User: The target is a bacterial restriction endonuclease.

Target sequence: MDTQTIEILGRNRLIDELLVAGLEVALPLRDRGIDLVAYVDLAAVVSRFAAVPIQMKVASTRAFSIDTKYAKISNLVIAYVWGLRAPEHAQSFALTYSEAVDIAKAMGWTETASWAKGAYSTSAPSKKLCELLAPYKMSPDAWRKKVSTITNIPLKKSPQSNRR

Starting minibinder sequence: SEEARQRRELARLFRELAEEAFALAVENRGNRRLKHLYASVAFEALQIARDARDPGHPLDESFEELRQVKEDLERIKAGI

Here is the predicted structure of the unmutated complex.
């Protein structure tokens, strides 16, 4: 299965997960390293449009990478999709840049020459890395919670939430 | 400071563009493609508004980003 097919499958899976979560998904107009833009259409907060840019990292089996340039992108989520060789068994993880850096620190990667040059990657994620990623496995509820936390927009449509 | 005032003014301009783009997304909500295109412009404008308020973000980059957002909005209106 070629790289272009894996990217299409990964994108389609992420869009499906986000739509099932009740989120709107847009494609960015300019190639600034963002693959998807997730947003919540909350009529009660129409004066504040907020969205989450998503950079996808897809793999036929497993891979993990962090680029330190992502520190500059506000509200960014890095979404990893593994197992796209058998798409019905694929799984996704979503991390903010801060969460990705925490994992890199736990793995000792922030002390490497590769990190000093701006990135770290592995094509063979260890058992330790997989354990560190487990809390970030995505479901529709997990996507809603992650987007709500990043945007500071509540998940639930409260009938009246008159807050100061 | 004078720079802080300039940054607040730029952020206001970007918020106005974001509001315009979001209003167009709502107006076109029956056309999923147009809704998402305008939402993407609103996202870009809001992101850039936040960047403009950040003292660590170069102002010349904010001005170039303003040109890009206006160009994106014009392309969508022209029927991309």
């Amino acid at each position: 299965m070629d790289t272009q097919t894996i990217e299409i499958l990964g994108r389609n899976r992420l869009i499906d997960e986000l739509l099932v979560a009740g989120l709107e998904v847009a494609l960015p107009l300019r190639d600034r390293g963002i693959d998807l833009v997730a947003y919540v259409d909350l009529a009660a907060v129409v004066s504040r449009f907020a969205a989450v840019p998503i950079q996808m990292k897809v793999a036929s089996t497993r891979a993990f990478s962090i680029d330190t340039k992502y520190a500059k992108i506000s509200n960014l989520v890095i979404a990893y999709v593994w197992g796209l060789r058998a798409p019905e068994h694929a799984q996704s993880f979503a991390l903010t840049y801060s969460e990705a850096v925490d994992i890199a620190k736990a793995m000792g990667w922030t002390e490497t020459a590769s990190w000093a040059k701006g990135a770290y990657s592995t094509s063979a994620p260890s058992k330790k890395l997989c354990e560190l990623l487990a809390p970030y496995k995505m479901s529709p509820d997990a996507w809603r919670k992650k987007v709500s936390t990043i945007t500071n927009i509540p998940l639930k449509k409260s009938p009246q939430s008159n807050r100061r | 400071s004078e720079e802080a005032r300039q940054r607040r003014e730029l952020a206001r301009l970007f918020r106005e563009l974001a509001e315009e783009a979001f209003a167009l997304a709502v107006e076109n909500r029956g056309n999923r493609r147009l809704k998402h295109l305008y939402a993407s412009v609103a996202f870009e404008a809001l992101q850039i508004a936040r960047d403009a308020r950040d003292p660590g973000h170069p102002l010349d980059e904010s001005f170039e980003e303003l040109r890009q957002v206006k160009e994106d909005l014009e392309r969508i209106k022209a029927g991309i």

Model: All structures and outcomes here come from computational predictions evaluated at the binding interface, not from measurements.

User: What happens in the first round, with binder glutamine 47 to arginine?

Model: Gln47, on helix 2, only grazes target Pro53 and Ser74. The substitution is predicted to be deleterious, and the variant has no reliable pose. Repulsion from nearby target Arg32 is one possible cause. The starting sequence remains the working design.

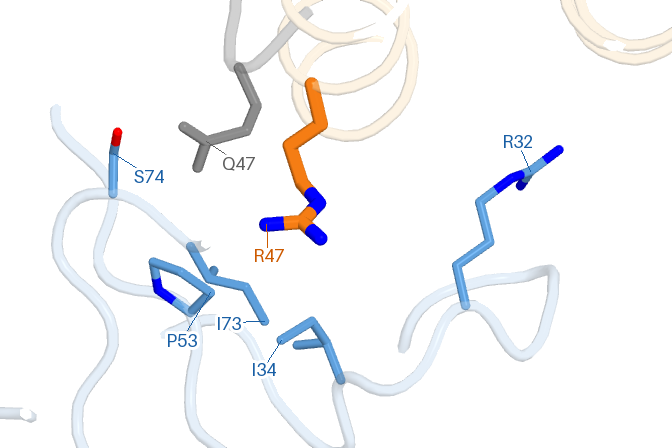
Glutamine 47 to arginine, with the old side chain in gray, the new one in orange, and target residues including Arg32, Pro53 and Ser74 in blue. The close-ups each come from a single predicted structure, whose polar contacts are dashed; the text counts only contacts that most of the models share.

User: What about binder phenylalanine 43 to glutamate?

Model: Phe43, on helix 2, rests against target Val37, Phe49 and Pro53. Glutamate is predicted to be strongly deleterious and is dropped. The binder cannot be placed with confidence, probably because a charged group is costly to bury in this hydrophobic patch.

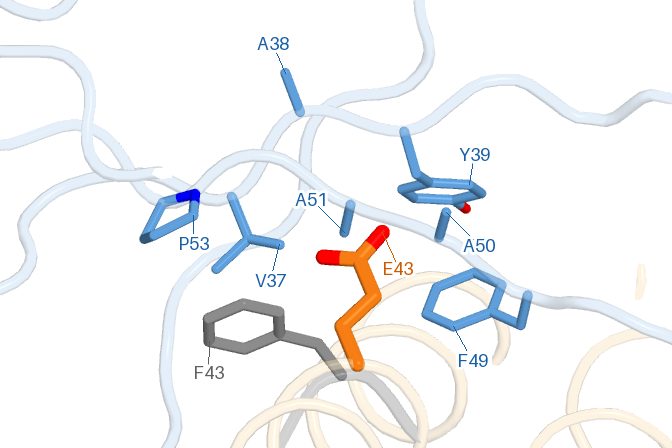
Phenylalanine 43 to glutamate, overlaid on the earlier design's pose, with target Val37, Phe49 and Pro53.

User: And binder lysine 35 to tyrosine?

Model: Lys35, also on helix 2, forms a salt bridge with target Glu24. The predicted effect is strongly deleterious, so lysine stays. No dependable pose emerges, but a neutral tyrosine cannot supply that charge pairing, which may explain the loss.

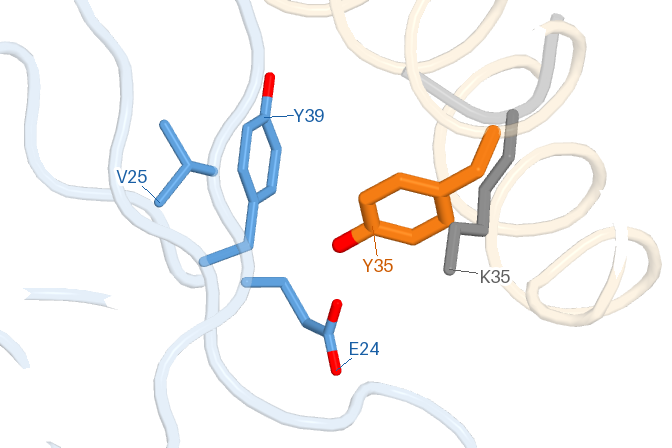
Lysine 35 to tyrosine, beside target Glu24, Val25 and Tyr39.

User: How does binder valine 41 to tryptophan fare?

Model: Val41, on helix 2, just brushes target Leu29. This round is predicted to be neutral, and valine is retained. Tryptophan does lie against Leu29, while binder Glu44 gains contact with target Arg30, and binder Glu44 and Asp51 form salt bridges with target Arg32. However, binder Gln68 loses its packing against Arg30, and binder Asp72 loses both its Leu29 contact and its Arg30 salt bridge. The gains and losses seem to cancel.

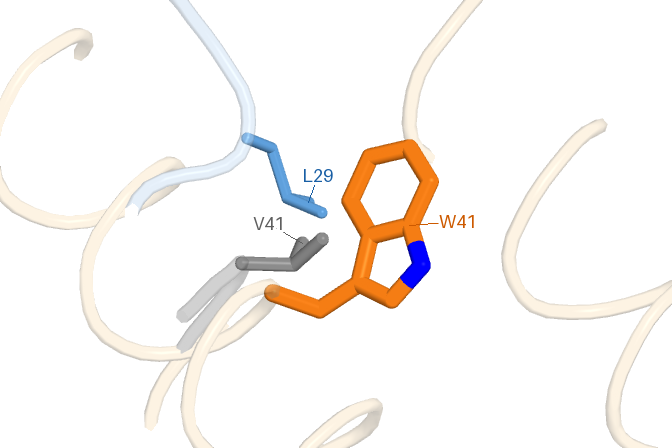
Valine 41 to tryptophan, next to target Leu29.

User: What does binder phenylalanine 43 to isoleucine do?

Model: It removes the ring that meets target Val37, Phe49 and Pro53. Isoleucine is predicted to be deleterious, though less so than glutamate, and is not kept. The pose is uncertain, but the comparison suggests that hydrophobicity is only part of the requirement, with the ring's size or flat shape also mattering.

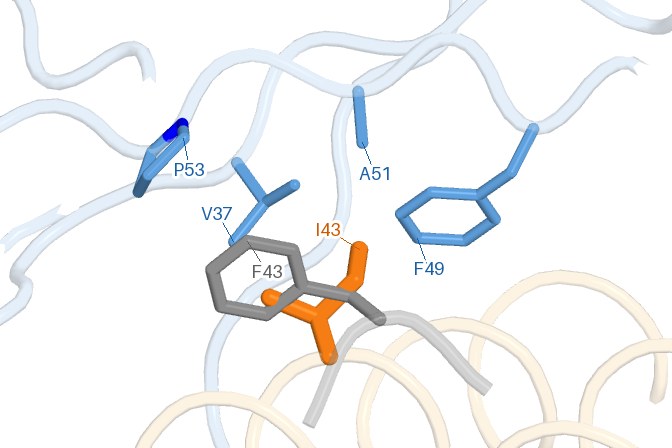
Phenylalanine 43 to isoleucine, with target Val37, Phe49, Ala51 and Pro53.

User: How about binder lysine 35 to valine?

Model: Lys35 pairs with target Glu24 in the working design. Valine is predicted to be strongly deleterious and is discarded. It yields no trustworthy pose. Since a small neutral residue does poorly just as a large one does, the missing charge is a likelier cause than crowding.

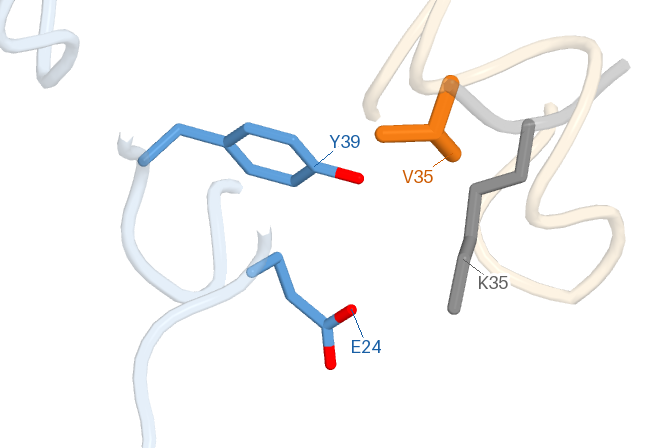
Lysine 35 to valine, near target Glu24 and Tyr39.

User: And binder glutamine 47 to histidine?

Model: Gln47 has only glancing contact with target Pro53 and Ser74. The prediction is neutral, leaving the working design as it is. Histidine merely skims target Phe49 and Ile73. Elsewhere, binder Phe43 and Arg50 gain packing with target Val45 and Phe49, respectively, and binder Glu44 pairs with target Arg32, while binder Ala39 loses target Tyr39. These shifts apparently add up to little.

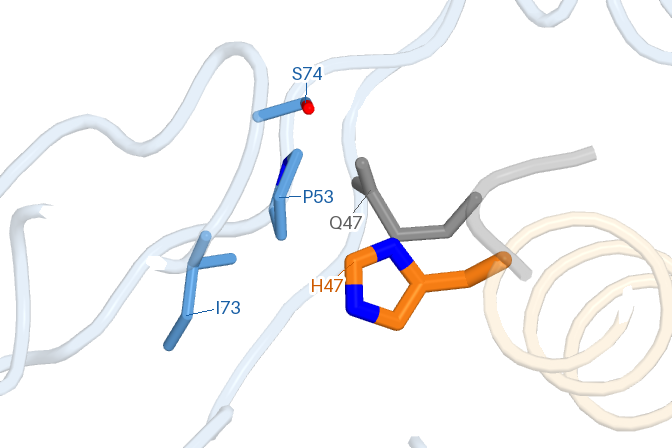
Glutamine 47 to histidine, with target Pro53, Ile73 and Ser74.

User: What comes of binder histidine 36 to leucine?

Model: His36, on helix 2, sits against target Val25 and Ala26 and hydrogen-bonds to the Val25 backbone and to target Tyr39. Leucine is predicted to be deleterious, so it is set aside. The binder's placement becomes unreliable, plausibly because this side chain can make neither hydrogen bond.

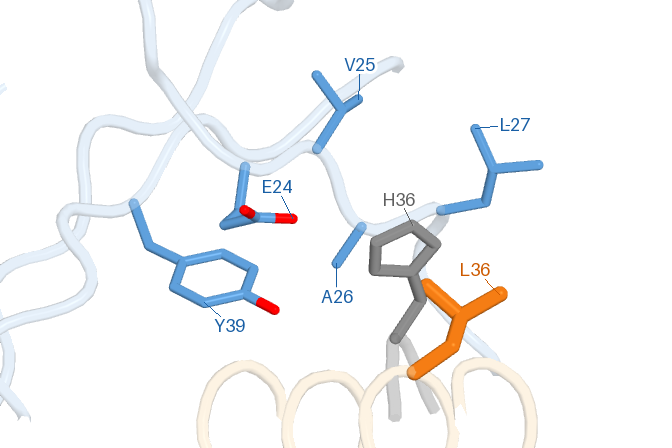
Histidine 36 to leucine, among target Val25, Ala26 and Tyr39.

User: What about binder glutamine 47 to methionine?

Model: Gln47 scarcely reaches target Pro53 and Ser74. This substitution is predicted to be beneficial, and Met47 enters the working design. Methionine packs against target Arg32. A flexible, uncharged chain may suit the hydrocarbon portion of that arginine better than the more polar glutamine, histidine or arginine does.

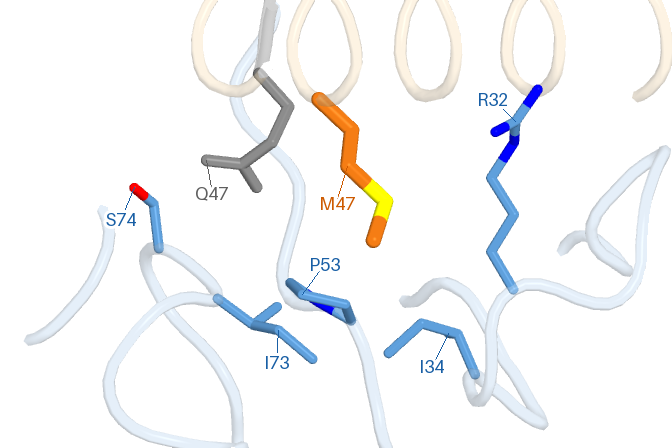
Glutamine 47 to methionine, with target Arg32, Ile34, Pro53 and Ser74.

User: On that background, how does binder arginine 50 to glutamine do?

Model: Arg50, on helix 2, hydrogen-bonds to the backbone of target Lys72 and to target Ser74. A beneficial effect is predicted, and Gln50 is carried forward. Glutamine keeps both interactions, adds a hydrogen bond to the Ser74 backbone and nestles against that serine. Its shorter chain, with an amide that both donates and accepts hydrogen bonds, probably fits this polar spot more closely.

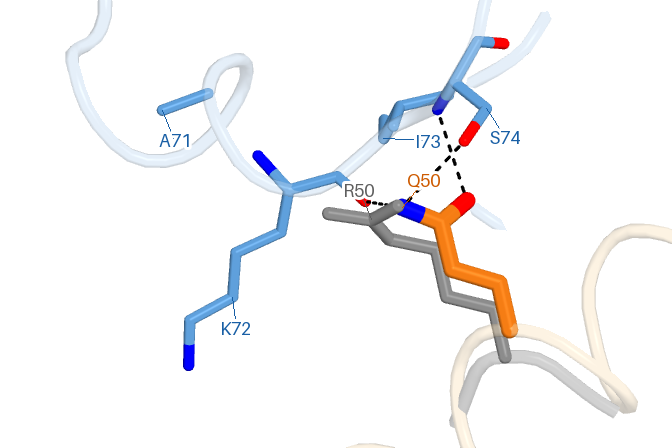
Arginine 50 to glutamine, beside target Lys72, Ile73 and Ser74.

User: What if a round combines binder phenylalanine 43 to isoleucine with glutamate 44 to asparagine?

Model: Phe43 now contacts target Ile34, Val37, Phe49 and Pro53, and its neighbor Glu44 forms a salt bridge with target Arg30. Together the substitutions are predicted to be strongly deleterious, and neither is kept. There is no reliable pose to inspect. Losing the salt bridge may compound the loss of the ring, but asparagine's own effect is not isolated.

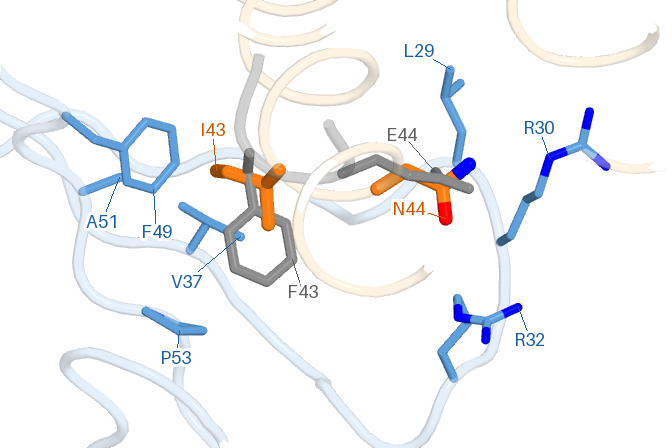
Phenylalanine 43 to isoleucine and glutamate 44 to asparagine, with target Arg30, Val37, Phe49 and Pro53.

User: With Met47 and Gln50 in place, what does binder lysine 35 to tyrosine do?

Model: Here Lys35 lies against target Glu24 and Leu42 and keeps its salt bridge to Glu24. Tyrosine is again predicted to be strongly deleterious, so lysine remains. The pose is unresolved, and the gains farther along the helix apparently cannot make up for the lost charge pair.

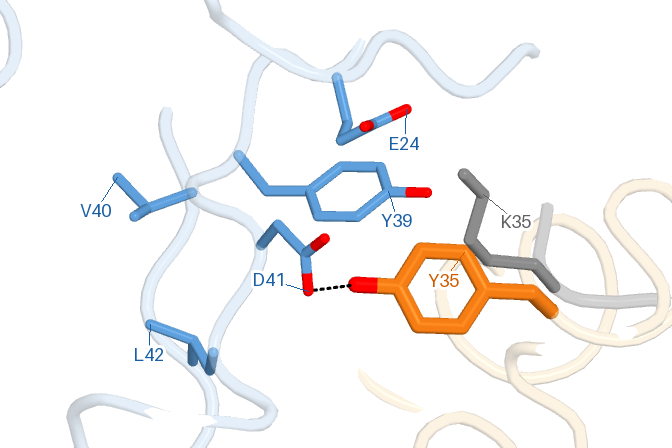
Lysine 35 to tyrosine, near target Glu24, Tyr39 and Leu42.

User: And binder alanine 42 to threonine?

Model: Ala42, on helix 2, touches target Phe49. Threonine is predicted to be strongly beneficial and joins the working design. It contacts the same ring. Elsewhere, binder Arg32 gains a salt bridge with target Glu24, binder His36 packs against target Tyr39, and binder Glu44 hydrogen-bonds to the backbone of target Leu29, although binder Val26 loses target Leu42. The extra bulk may seat the helix more favorably, but the local contact alone does not explain so large a gain.

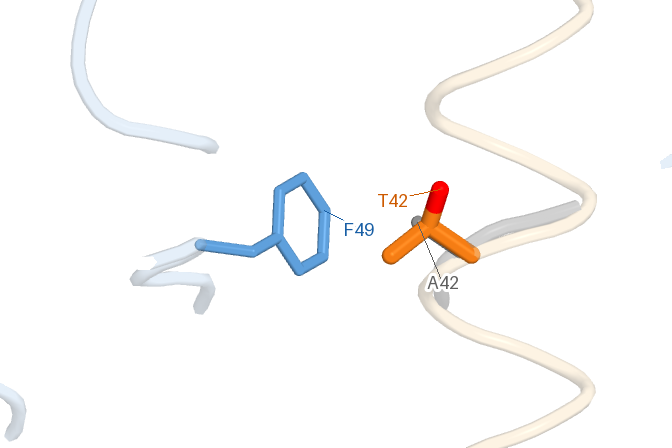
Alanine 42 to threonine, next to target Phe49.

User: How does binder alanine 25 to valine turn out?

Model: Ala25, on helix 1, makes faint contact with target Leu42. The substitution is predicted to be neutral and is not adopted. Valine packs against Leu42, but binder Lys35 stops doing so. The salt bridge from binder Arg32 to target Glu24 also disappears, as does the hydrogen bond from binder Glu44 to target Leu29. This looks like an even trade.

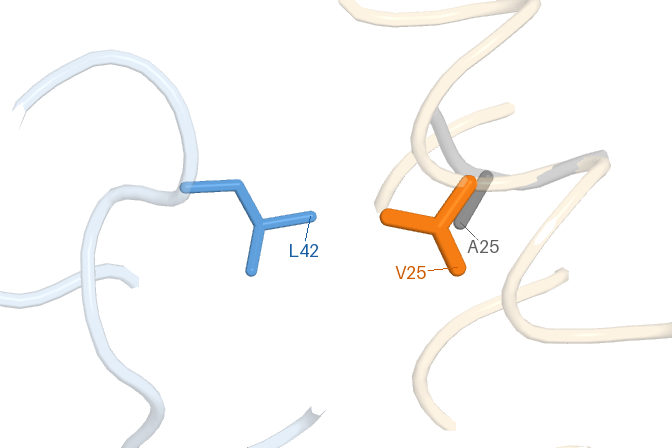
Alanine 25 to valine, beside target Leu42.

User: What about binder glutamine 50 to asparagine?

Model: In the working design, Gln50 hydrogen-bonds to target Ser74. Shortening it is predicted to be neutral, and glutamine stays. Asparagine hardly reaches the serine, which suggests that this particular hydrogen bond contributes little here, and that glutamine's earlier advantage may owe something to removing arginine.

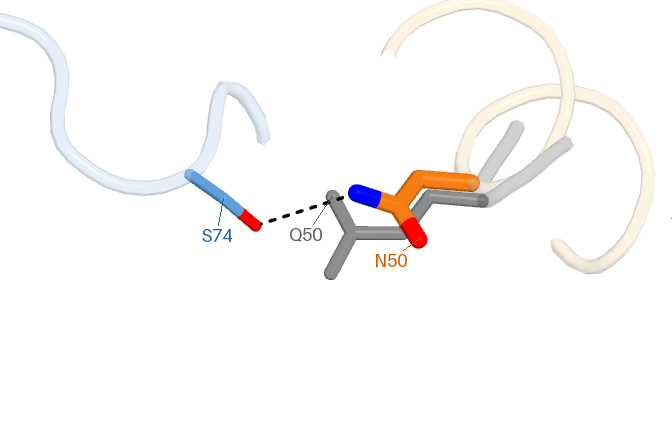
Glutamine 50 to asparagine, with target Ser74.

User: With Thr42 present, what is the effect of binder lysine 35 to tyrosine?

Model: Lys35 pairs with target Glu24 and leans on target Leu42. The prediction is once more strongly deleterious, and the working design is unchanged. This time tyrosine has a modelled position, packing against target Glu24, Tyr39 and Leu42 and hydrogen-bonding to target Asp41. Yet the salt bridge is gone, and binder His36, Ala39 and Phe43 lose packing with target Tyr39, Phe49 and Ile34, respectively. The new contacts seem a poor replacement for these.

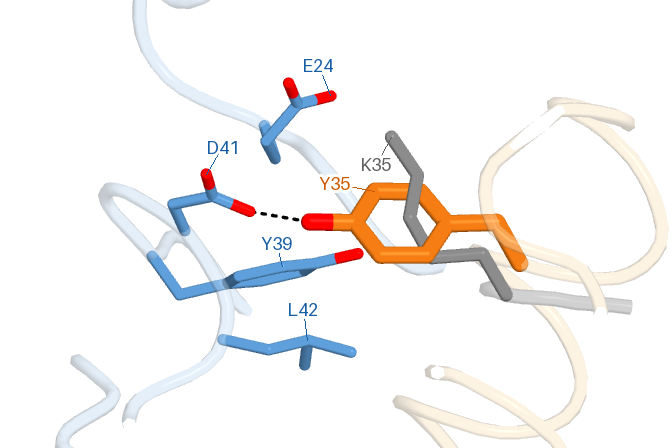
Lysine 35 to tyrosine, among target Glu24, Tyr39, Asp41 and Leu42.

User: And binder histidine 36 to aspartate together with serine 40 to alanine?

Model: His36 now rests against target Glu24 and Tyr39 and hydrogen-bonds to the latter. Ser40, a helical turn away, hydrogen-bonds to the backbone of target Leu27 and contacts target Leu29. The pair is predicted to be beneficial, and both are kept. Asp36 preserves the Tyr39 hydrogen bond, which leucine cannot make, and meets target Ala26, although its charge lies close to the similarly negative Glu24. Ala40 only brushes target Ala26 through Leu29. These contacts do not readily explain the gain, and neither substitution can be credited alone.

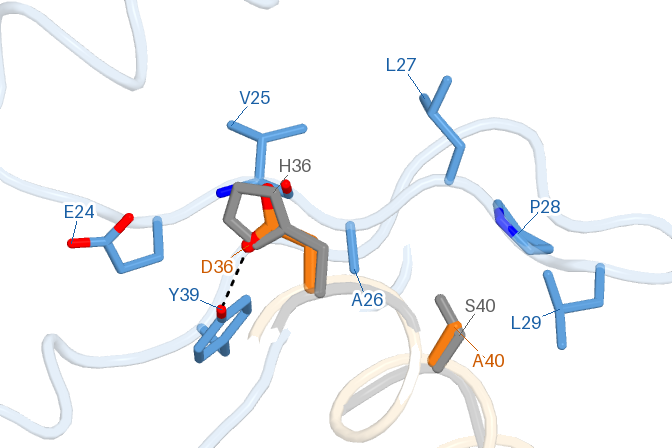
Histidine 36 to aspartate and serine 40 to alanine, with target Glu24, Ala26, Leu27, Leu29 and Tyr39.

User: Which design is best overall?

Model: The working design carrying Asp36, Ala40, Thr42, Met47 and Gln50 is predicted to be far better than the start, and its interface is modelled with confidence.

Its sequence: SEEARQRRELARLFRELAEEAFALAVENRGNRRLKDLYAAVTFEALMIAQDARDPGHPLDESFEELRQVKEDLERIKAGI

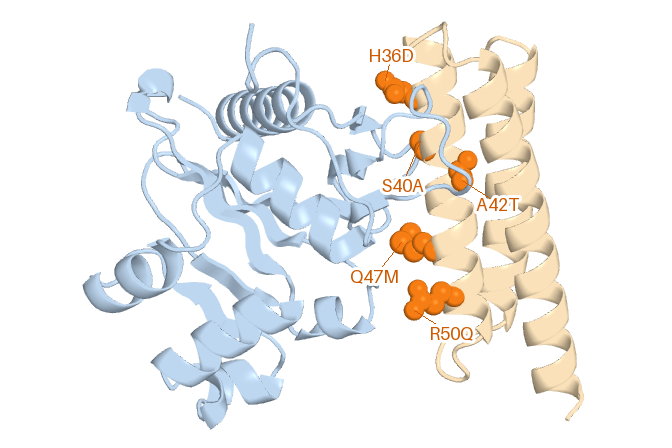
The whole final complex, with the target in pale blue, the binder in pale orange and the side chains that differ from the start as orange spheres.

User: What does this target want from a binder?

Model: The predictions favor an interface carried by helix 2, with a positive lysine at binder position 35 facing target Glu24 and an aromatic phenylalanine at 43 against target Ile34, Val37, Phe49 and Pro53. They also favor threonine at 42 beside target Phe49, a flexible nonpolar methionine at 47 along target Arg32, and a neutral amide at 50 near target Ser74. Binder position 36 appears to need a hydrogen-bonding partner for target Tyr39, with aspartate supported only in combination with Ala40. On the flanks, binder Phe22 meets target Leu42, Arg48 and Phe49, while binder Glu71 and Asp72 on helix 3 pair with target Arg30, though no round varies them.

The predictions argue against tyrosine or valine at binder position 35, glutamate or isoleucine at 43, leucine at 36 and arginine at 47. Extra bulk at 25 or 41 brings no predicted benefit, apparently because the added packing costs contacts elsewhere.